Q: One strand of this target presents a tryptophan, with arginines, acidic residues and a nonpolar pocket nearby. The target is an N-acetyltransferase domain-containing protein from Bacillales, and the binder is a nanobody. All structures and all effects on binding discussed here come out of a prediction model; none has been measured at the bench. Numbering is sequential along each chain.
Target sequence: MGRNNLNIVSLERATIPDAEAIFNMQVKAFMPLMEKYKDYDINPANETIDRVVSRITNPQGIFYKILLDTKLVGGIRIFWKEDVHFWISPMFISPTHQGQGIAKKAILLVEESFPQAISWELATILEEERNCHLYEKMGYIQTGEKRRINDNTTLVFYKKSV
Starting nanobody: QVQLVESGGGLVQAGGSLRLSCAASGSTFSLYSIGWYRQAPGKERELVAAINPSGSGTYYADSVKGRFTISRDNAKNTVYLQMNSLKPEDTAVYYCAARDGYEPKEYWGQGTQVTVSS

Here is the predicted structure of the unmutated complex.
Amino acid sequence: MGRNNLNIVSLERATIPDAEAIFNMQVKAFMPLMEKYKDYDINPANETIDRVVSRITNPQGIFYKILLDTKLVGGIRIFWKEDVHFWISPMFISPTHQGQGIAKKAILLVEESFPQAISWELATILEEERNCHLYEKMGYIQTGEKRRINDNTTLVFYKKSV
Amino acid sequence: QVQLVESGGGLVQAGGSLRLSCAASGSTFSLYSIGWYRQAPGKERELVAAINPSGSGTYYADSVKGRFTISRDNAKNTVYLQMNSLKPEDTAVYYCAARDGYEPKEYWGQGTQVTVSS
Repeated sequence: MGRNNLNIVSLERATIPDAEAIFNMQVKAFMPLMEKYKDYDINPANETIDRVVSRITNPQGIFYKILLDTKLVGGIRIFWKEDVHFWISPMFISPTHQGQGIAKKAILLVEESFPQAISWELATILEEERNCHLYEKMGYIQTGEKRRINDNTTLVFYKKSV
Repeated sequence: QVQLVESGGGLVQAGGSLRLSCAASGSTFSLYSIGWYRQAPGKERELVAAINPSGSGTYYADSVKGRFTISRDNAKNTVYLQMNSLKPEDTAVYYCAARDGYEPKEYWGQGTQVTVSS
């Protein structure tokens, strides 16, 4: 098989020079969800680059670049409490690379990188069923907590116990 | 981390105006989008207006667009909601909130009552 690339998904810790590229991709990835669900006060498309920098530099977390071969195609940021309870937020894939299983691979790589983890948690929009289905297929279970944002949008919370 | 206190509510006649303030404490206030929510008796809390950290991006619910204006002064750690042309339907408890994306942390004020008489 004579390909020029191997379609390998990998993670690399972001640094401050990466912030602008990450921010621009975050906005592009989340803007359609914000227009659909009108979650303007919590949607990552409404953040500034300073928020991205604060996450990159936070010692209680890691903002990863998601690379397909060598190309930046998304971001996945984790943070933790007591080094064993992990939260994933934000996570996004470039619109042009969505639907290719990249998000699933990125989540698996993060989970594998922290074998000490007792739990992984995240929140997503209940009404965006494809995202809920992704997490459920990966072994995440709704906690039962829901937060109504507006008429169009409810946040649901997922947890995977390891 | 962030503590929020609303003020400026009260009783006003239809057609009148009120200015709500959301004062925040905490060194990271300028990093958050701030939303104003309201909850009328027997109804769910709804987002009324939101403003991004720089103040350059705003959102308004259709029911208040053209009548309400959200603004922020990051030097004073304060967000304002100017409410003009008030209607009885605007009667509710108004809350400000700071949330950090799709994360478990959220910060809410205790609310301020707005009552619009006919």
What does the starting design do around that tryptophan?

A: The tryptophan is Trp87, and the binder's third loop (CDR3) covers it: Pro104 packs against its side chain, and the backbone of Tyr102 hydrogen-bonds to it. The side chain of Tyr102 sits among the target's Ile42, Pro44, Ala123, Ile125 and Leu155. Around this core lie charge pairs: binder Asp100 with Arg51 and Arg55, Glu103 with Arg55 and Arg77, and Glu106 with Arg147. CDR1 and CDR2 reach the helix and loop from Tyr40 to Arg51. This is the first template.

Q: Take Asn52Gly + Ser56Thr, both in CDR2. What do they change?

A: Asn52 packs against the target's Asn46, while Ser56 has no steady contact. The double mutant is superior to the template by the score and replaces it. Gly52 and Thr56 each keep only a light touch on Asn46, but the backbone of neighbouring Gly57 now hydrogen-bonds to it. A smaller residue at 52 may let the loop settle closer; the pair cannot be separated.

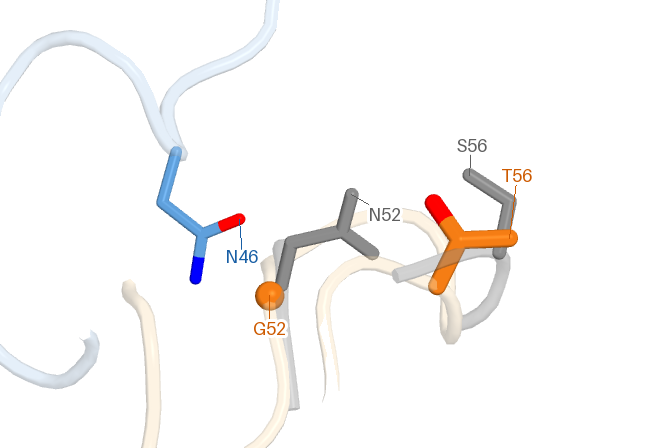
Asn52Gly + Ser56Thr beside the target's Asn46, with old side chains in gray, new ones in orange and target residues in blue. Throughout, dashed lines are the polar contacts of just the one model drawn; the discussion ignores those that don't recur across predictions.

Q: Next, Pro53Thr, also in CDR2, where Pro53 packs on the target's Glu47 and Thr48?

A: This substitution is expected to hurt badly, so Pro53 stays. Thr53 makes only slight contact with Asn46 and Thr48, and Leu31 in CDR1 loses its packing on Arg51. The likely reason is that a polar side chain replaces a nonpolar ring that had a packing role.

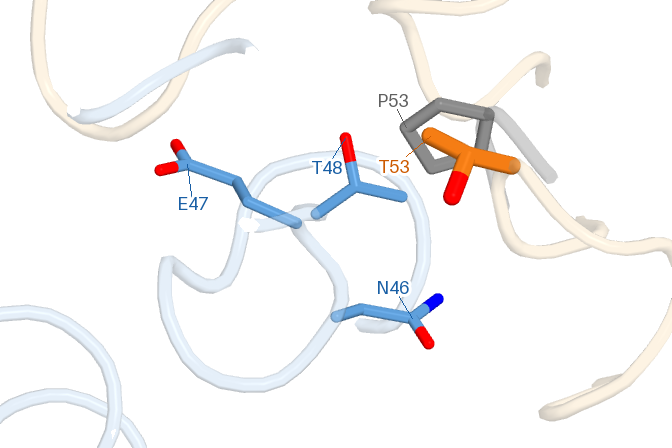
Pro53Thr near the target's Asn46, Glu47 and Thr48.

Q: What about Gly101Ile in CDR3? Gly101 has no side chain, but its backbone hydrogen-bonds with the backbone of the target's Ile42.

A: Predicted affinity decreases sharply, and the template is unchanged. The model cannot place Ile101 with any confidence, so there are no new contacts to read. A bulky, branched side chain probably does not fit where glycine lies so close to the target.

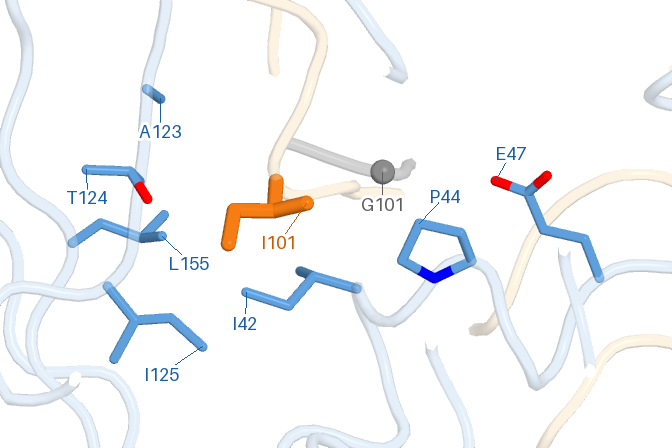
Gly101Ile among the target's Ile42, Pro44, Glu47, Ala123, Thr124, Ile125 and Leu155.

Q: Then Ser33Gly + Thr58Ala. Ser33, in CDR1, packs on the target's Asp41; Thr58, in CDR2, has no steady contact.

A: By the score this mutant is superior, and both substitutions are carried forward. The contacts give a mixed account. Gly33 and Ala58 do little themselves, and three framework residues lose contacts: Tyr37 and Leu47 with Asp41, and Glu44 with Arg148. In return, the backbone of Thr56 hydrogen-bonds to Asn46 and Tyr59 packs on Asn150. The smaller side chains may allow a modest shift, but the contacts do not settle it.

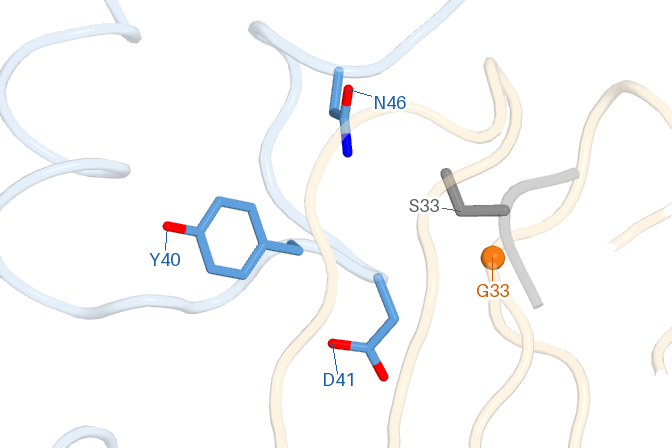
Ser33Gly near the target's Tyr40, Asp41 and Asn46.

Q: Leu31Phe comes alone, in CDR1. Leu31 packs on the target's Asp50 and Arg51. How does the phenylalanine fare?

A: It is expected to help, and Phe31 joins the template. The ring packs on Arg51 and the target's Ser54. Elsewhere, the binder's own Ser54 hydrogen-bonds to the backbone of Asn46, and the backbone of Glu103 to Arg147. A broad aromatic face plausibly suits the arginine better than leucine does.

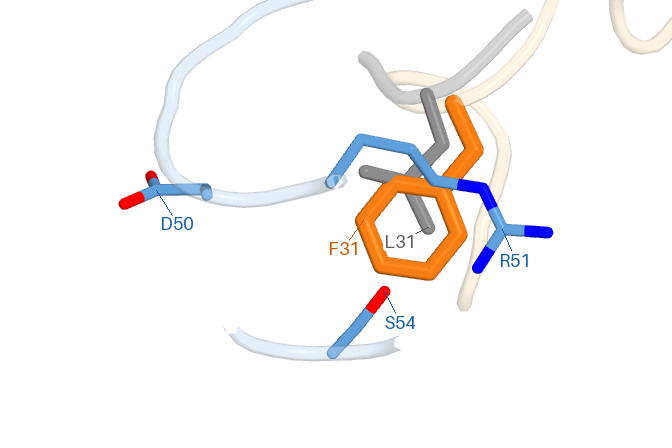
Leu31Phe against the target's Asp50, Arg51 and Ser54.

Q: Now Phe31Thr + Tyr102Thr. Phe31 has the contacts just described, and Tyr102 fills the nonpolar pocket while hydrogen-bonding to the target's Asp39.

A: Predicted affinity decreases, and the template stands. Thr31 still packs on Arg51 but no longer on the target's Ser54. Thr102 keeps only Leu155 from the pocket and hydrogen-bonds to Ser89. Two aromatic rings are lost together, which probably costs packing, though this mutant cannot say which loss matters more.

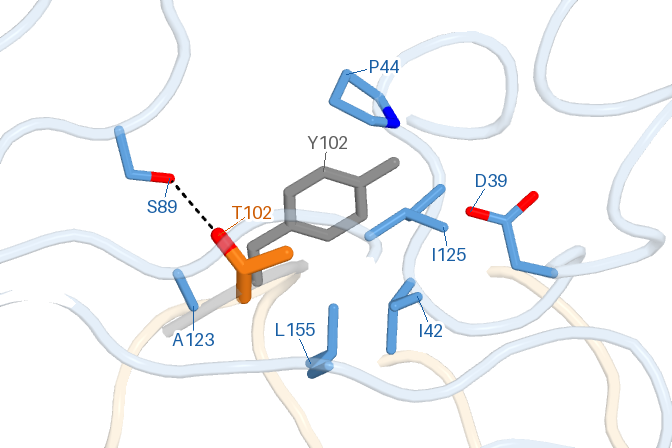
Tyr102Thr near the target's Asp39, Ile42, Pro44, Ser89, Ala123, Ile125 and Leu155.

Q: How about Ile51Val + Gly57Leu in CDR2? Ile51 lightly touches the target's Tyr40 and Asp41, and Gly57 lightly touches Tyr40 and Asn46.

A: The score hardly moves, so the template is kept. Val51 behaves like isoleucine, while Leu57 packs on Tyr40. Against that, Pro53 and the binder's Ser54 lose their contacts with Asn46. The gain and the losses may roughly cancel.

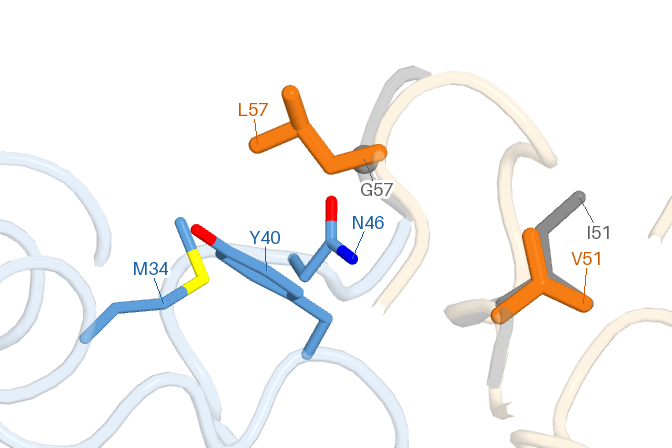
Ile51Val + Gly57Leu near the target's Met34, Tyr40 and Asn46.

Q: Suppose position 31 takes a charge instead: Phe31Asp + Tyr102Val, replacing the same two aromatic residues?

A: This mutant is inferior by the score and is not adopted. Asp31 does form a salt bridge with Arg51, and Val102 packs on Pro44, Arg55, Ser89 and Pro90. Yet Tyr102's polar contact with Asp39 is gone, as is the salt bridge between Asp100 and Arg55. The new charge pair apparently does not make up for the lost aromatic surface, although the two substitutions remain entangled.

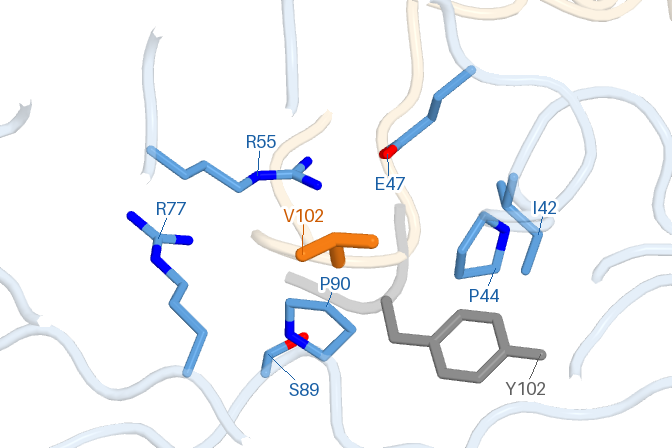
Tyr102Val near the target's Ile42, Pro44, Glu47, Arg55, Arg77, Ser89 and Pro90.

Q: Consider Gly33Ala + Pro104Glu. Gly33 barely meets the target's Asp41, while Pro104 packs on Trp87 and its backbone hydrogen-bonds to Arg147.

A: A large loss is predicted, and neither substitution is kept. Ala33 packs on Asp41, and Glu104 still packs on Trp87, adding Phe157. But Glu104 also lies close to the target's Glu121 and Glu145, and like charges repel. That is a likely contributor, though Gly33Ala may share the blame.

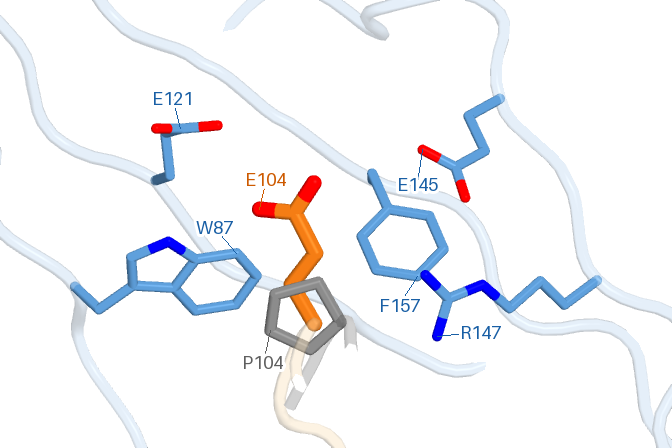
Pro104Glu near the target's Trp87, Glu121, Glu145, Arg147 and Phe157.

Q: And Arg99Asp + Asp100Ser, in CDR3? Arg99 pairs with the target's Asp41 and packs on Ile42; Asp100 pairs with Arg51 and Arg55, but sits near Glu47.

A: Predicted affinity decreases heavily, leaving the template as it was. Neither new side chain is placed with confidence. Reversing the charge at 99 should set it against Asp41, and Ser100 cannot form a salt bridge; the shares of the two are unknown.

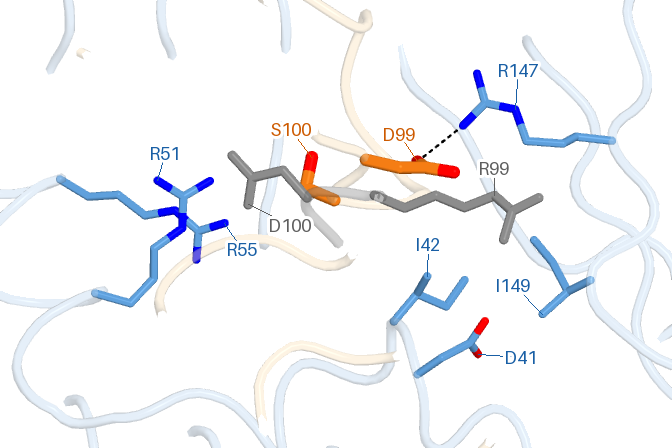
Arg99Asp + Asp100Ser near the target's Asp41, Ile42, Arg51, Arg55, Arg147 and Ile149.

Q: What follows from Ile34Val + Tyr102Ser? Ile34, in CDR1, lightly touches the target's Asp41, and Tyr102 still occupies the pocket.

A: Little changes by the score, and the template is retained. Val34 keeps the light touch. Ser102 gives up the pocket and both packs on and hydrogen-bonds to Ser89, while Gly101 regains its backbone pairing with Ile42. That regained pairing may offset some of the lost packing, but the contacts do not fully explain so small an effect.

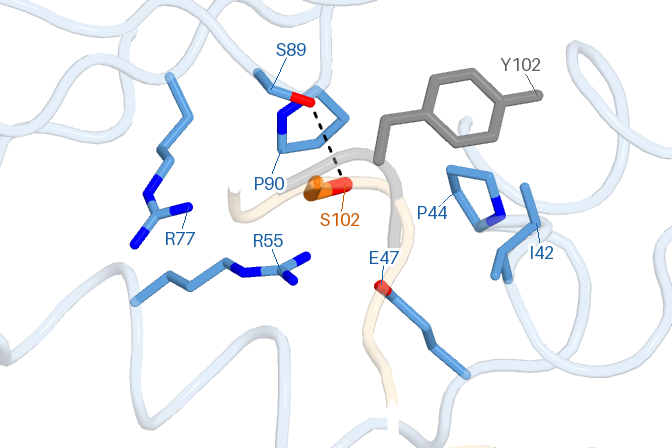
Tyr102Ser near the target's Ile42, Pro44, Glu47, Arg55, Arg77, Ser89 and Pro90.

Q: Phe31Gly tests position 31 on its own. What becomes of the packing on the target's Arg51 and Ser54?

A: The substitution is expected to hurt, so Phe31 remains. Gly31 only grazes Arg51, and the binder's Ser54 loses its hydrogen bonds with Asn46. With nothing else altered, the drop belongs to this position, most simply because the aromatic side chain is missing.

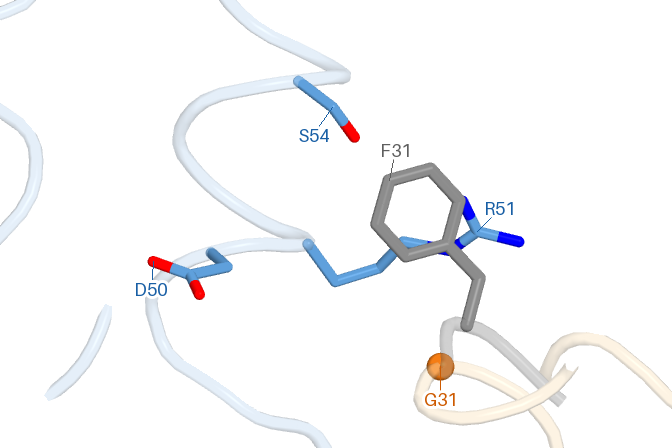
Phe31Gly near the target's Asp50, Arg51 and Ser54.

Q: Now Ile34Met + Asp100Gln. Ile34 makes its light contact with the target's Asp41; Asp100 has salt bridges to Arg51 and Arg55, with Glu47 close by.

A: Superior by the score, this mutant becomes the template. Met34 touches Asp41 much as before. Gln100 trades the salt bridges for a hydrogen bond to Arg51, and Tyr102 adds one to Asn43. Removing a negative charge from beside Glu47 may be the benefit, but the pair was tested together.

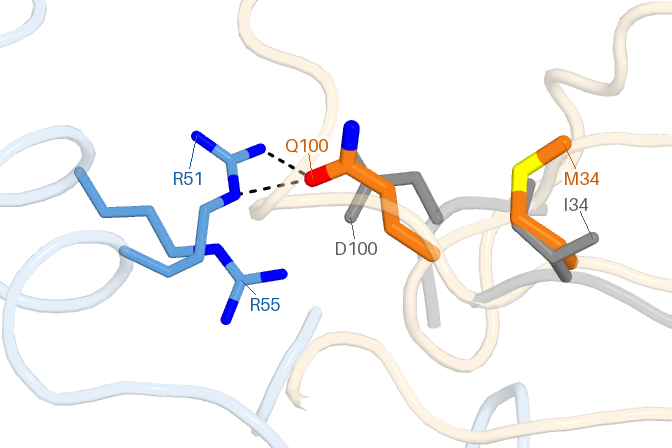
Ile34Met + Asp100Gln, with the target's Arg51 and Arg55.

Q: Try larger side chains with Gly33Tyr + Gly52His. Both glycines make only light contacts, Gly33 with the target's Asp41 and Gly52 with Tyr40, Asp41 and Asn46.

A: The prediction is much worse, and both glycines stay. Oddly, contacts increase: Tyr33 packs on Tyr40, Asp41 and Asn46, and His52 packs on Asn46 and hydrogen-bonds to its backbone. Leu47 and Ala50 lose packing, so crowding is a possible cause, but the contacts alone do not account for so large a drop.

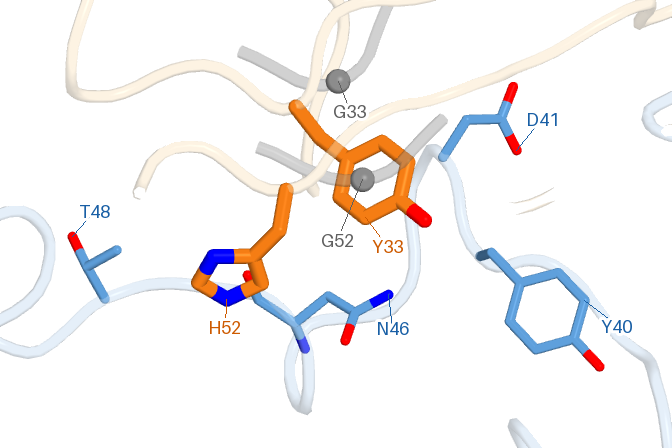
Gly33Tyr + Gly52His near the target's Tyr40, Asp41, Asn46 and Thr48.

Q: Does Phe31Trp, a larger aromatic residue, change matters where Phe31 packs on the target's Asp50, Arg51 and Ser54?

A: Practically not: the two are level by the score, and phenylalanine is kept. Trp31 packs on Arg51 and the target's Ser54 but not on Asp50, while Gln100 gains a hydrogen bond to Arg55. Either aromatic ring seems able to cover the arginine.

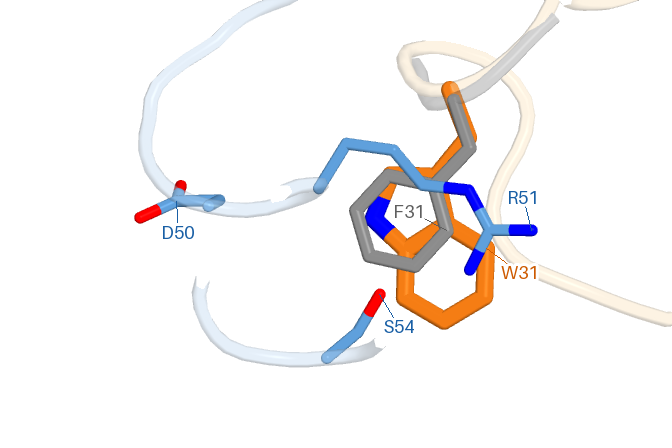
Phe31Trp near the target's Asp50, Arg51 and Ser54.

Q: And Gly101Asp + Tyr102Asn, where Gly101 pairs with Ile42 through its backbone and Tyr102 fills the pocket, hydrogen-bonding to the target's Asp39 and Asn43?

A: Predicted affinity decreases greatly, and the template holds. Asp101 packs on Ile42 and Pro44 but loses the backbone pairing. Asn102 keeps only Ala123 from the pocket, with hydrogen bonds to Trp87 and Ser89. A charged side chain against nonpolar residues is a poor match, which probably contributes alongside the lost tyrosine.

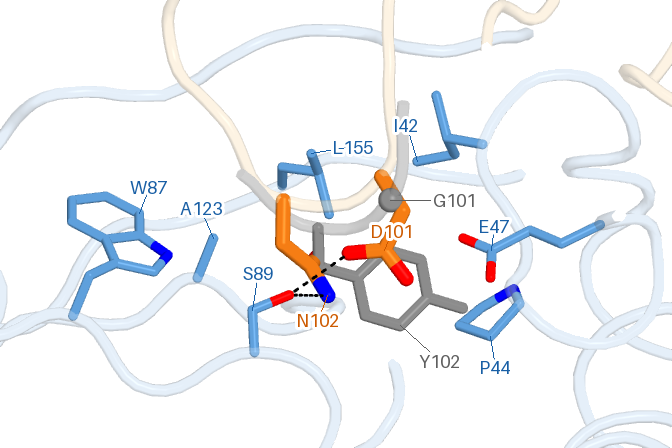
Gly101Asp + Tyr102Asn near the target's Ile42, Pro44, Glu47, Trp87, Ser89, Ala123 and Leu155.

Q: Which design stands at the end, and how does it compare with the start?

A: The best is the mutant that brought in Ile34Met + Asp100Gln. It also carries Leu31Phe, Ser33Gly, Asn52Gly, Ser56Thr and Thr58Ala, and it is far superior to the starting design by the score.
Final nanobody: QVQLVESGGGLVQAGGSLRLSCAASGSTFSFYGMGWYRQAPGKERELVAAIGPSGTGAYYADSVKGRFTISRDNAKNTVYLQMNSLKPEDTAVYYCAARQGYEPKEYWGQGTQVTVSS

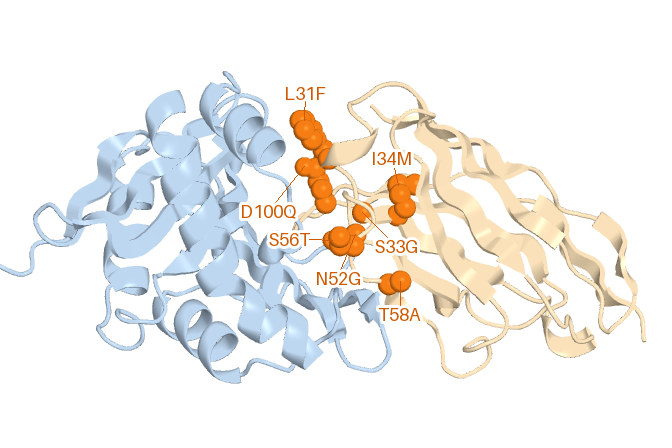
The whole final complex, with the target in pale blue, the binder in pale orange and the side chains that differ from the start as orange spheres.

Q: So what does this target want from a binder?

A: The predictions favor an aromatic residue at 31, against Arg51: phenylalanine and tryptophan score alike, while glycine alone is worse, and threonine and aspartate are worse in company. They favor glycine at 101, where isoleucine alone is very costly, and proline at 53 over threonine. Small residues look safest at 33 and 52, though the larger ones there were only tried in pairs.

In CDR3, Arg99 suits Asp41, Glu103 suits Arg55 and Arg77, and Glu106 suits Arg147; of these, only Arg99 was varied, and never alone. Position 100 seems to suit a polar, uncharged glutamine that reaches Arg51 without adding charge near Glu47. Proline at 104 fits Trp87, whereas a glutamate there faces acidic neighbours. Tyr102 fills the nonpolar pocket, yet serine in its place cost little beside Ile34Val, so its importance remains open. Above all, avoid bulk or charge at 101 and extra negative charge near the target's glutamates, and do not take a longer list of contacts as proof of a better design.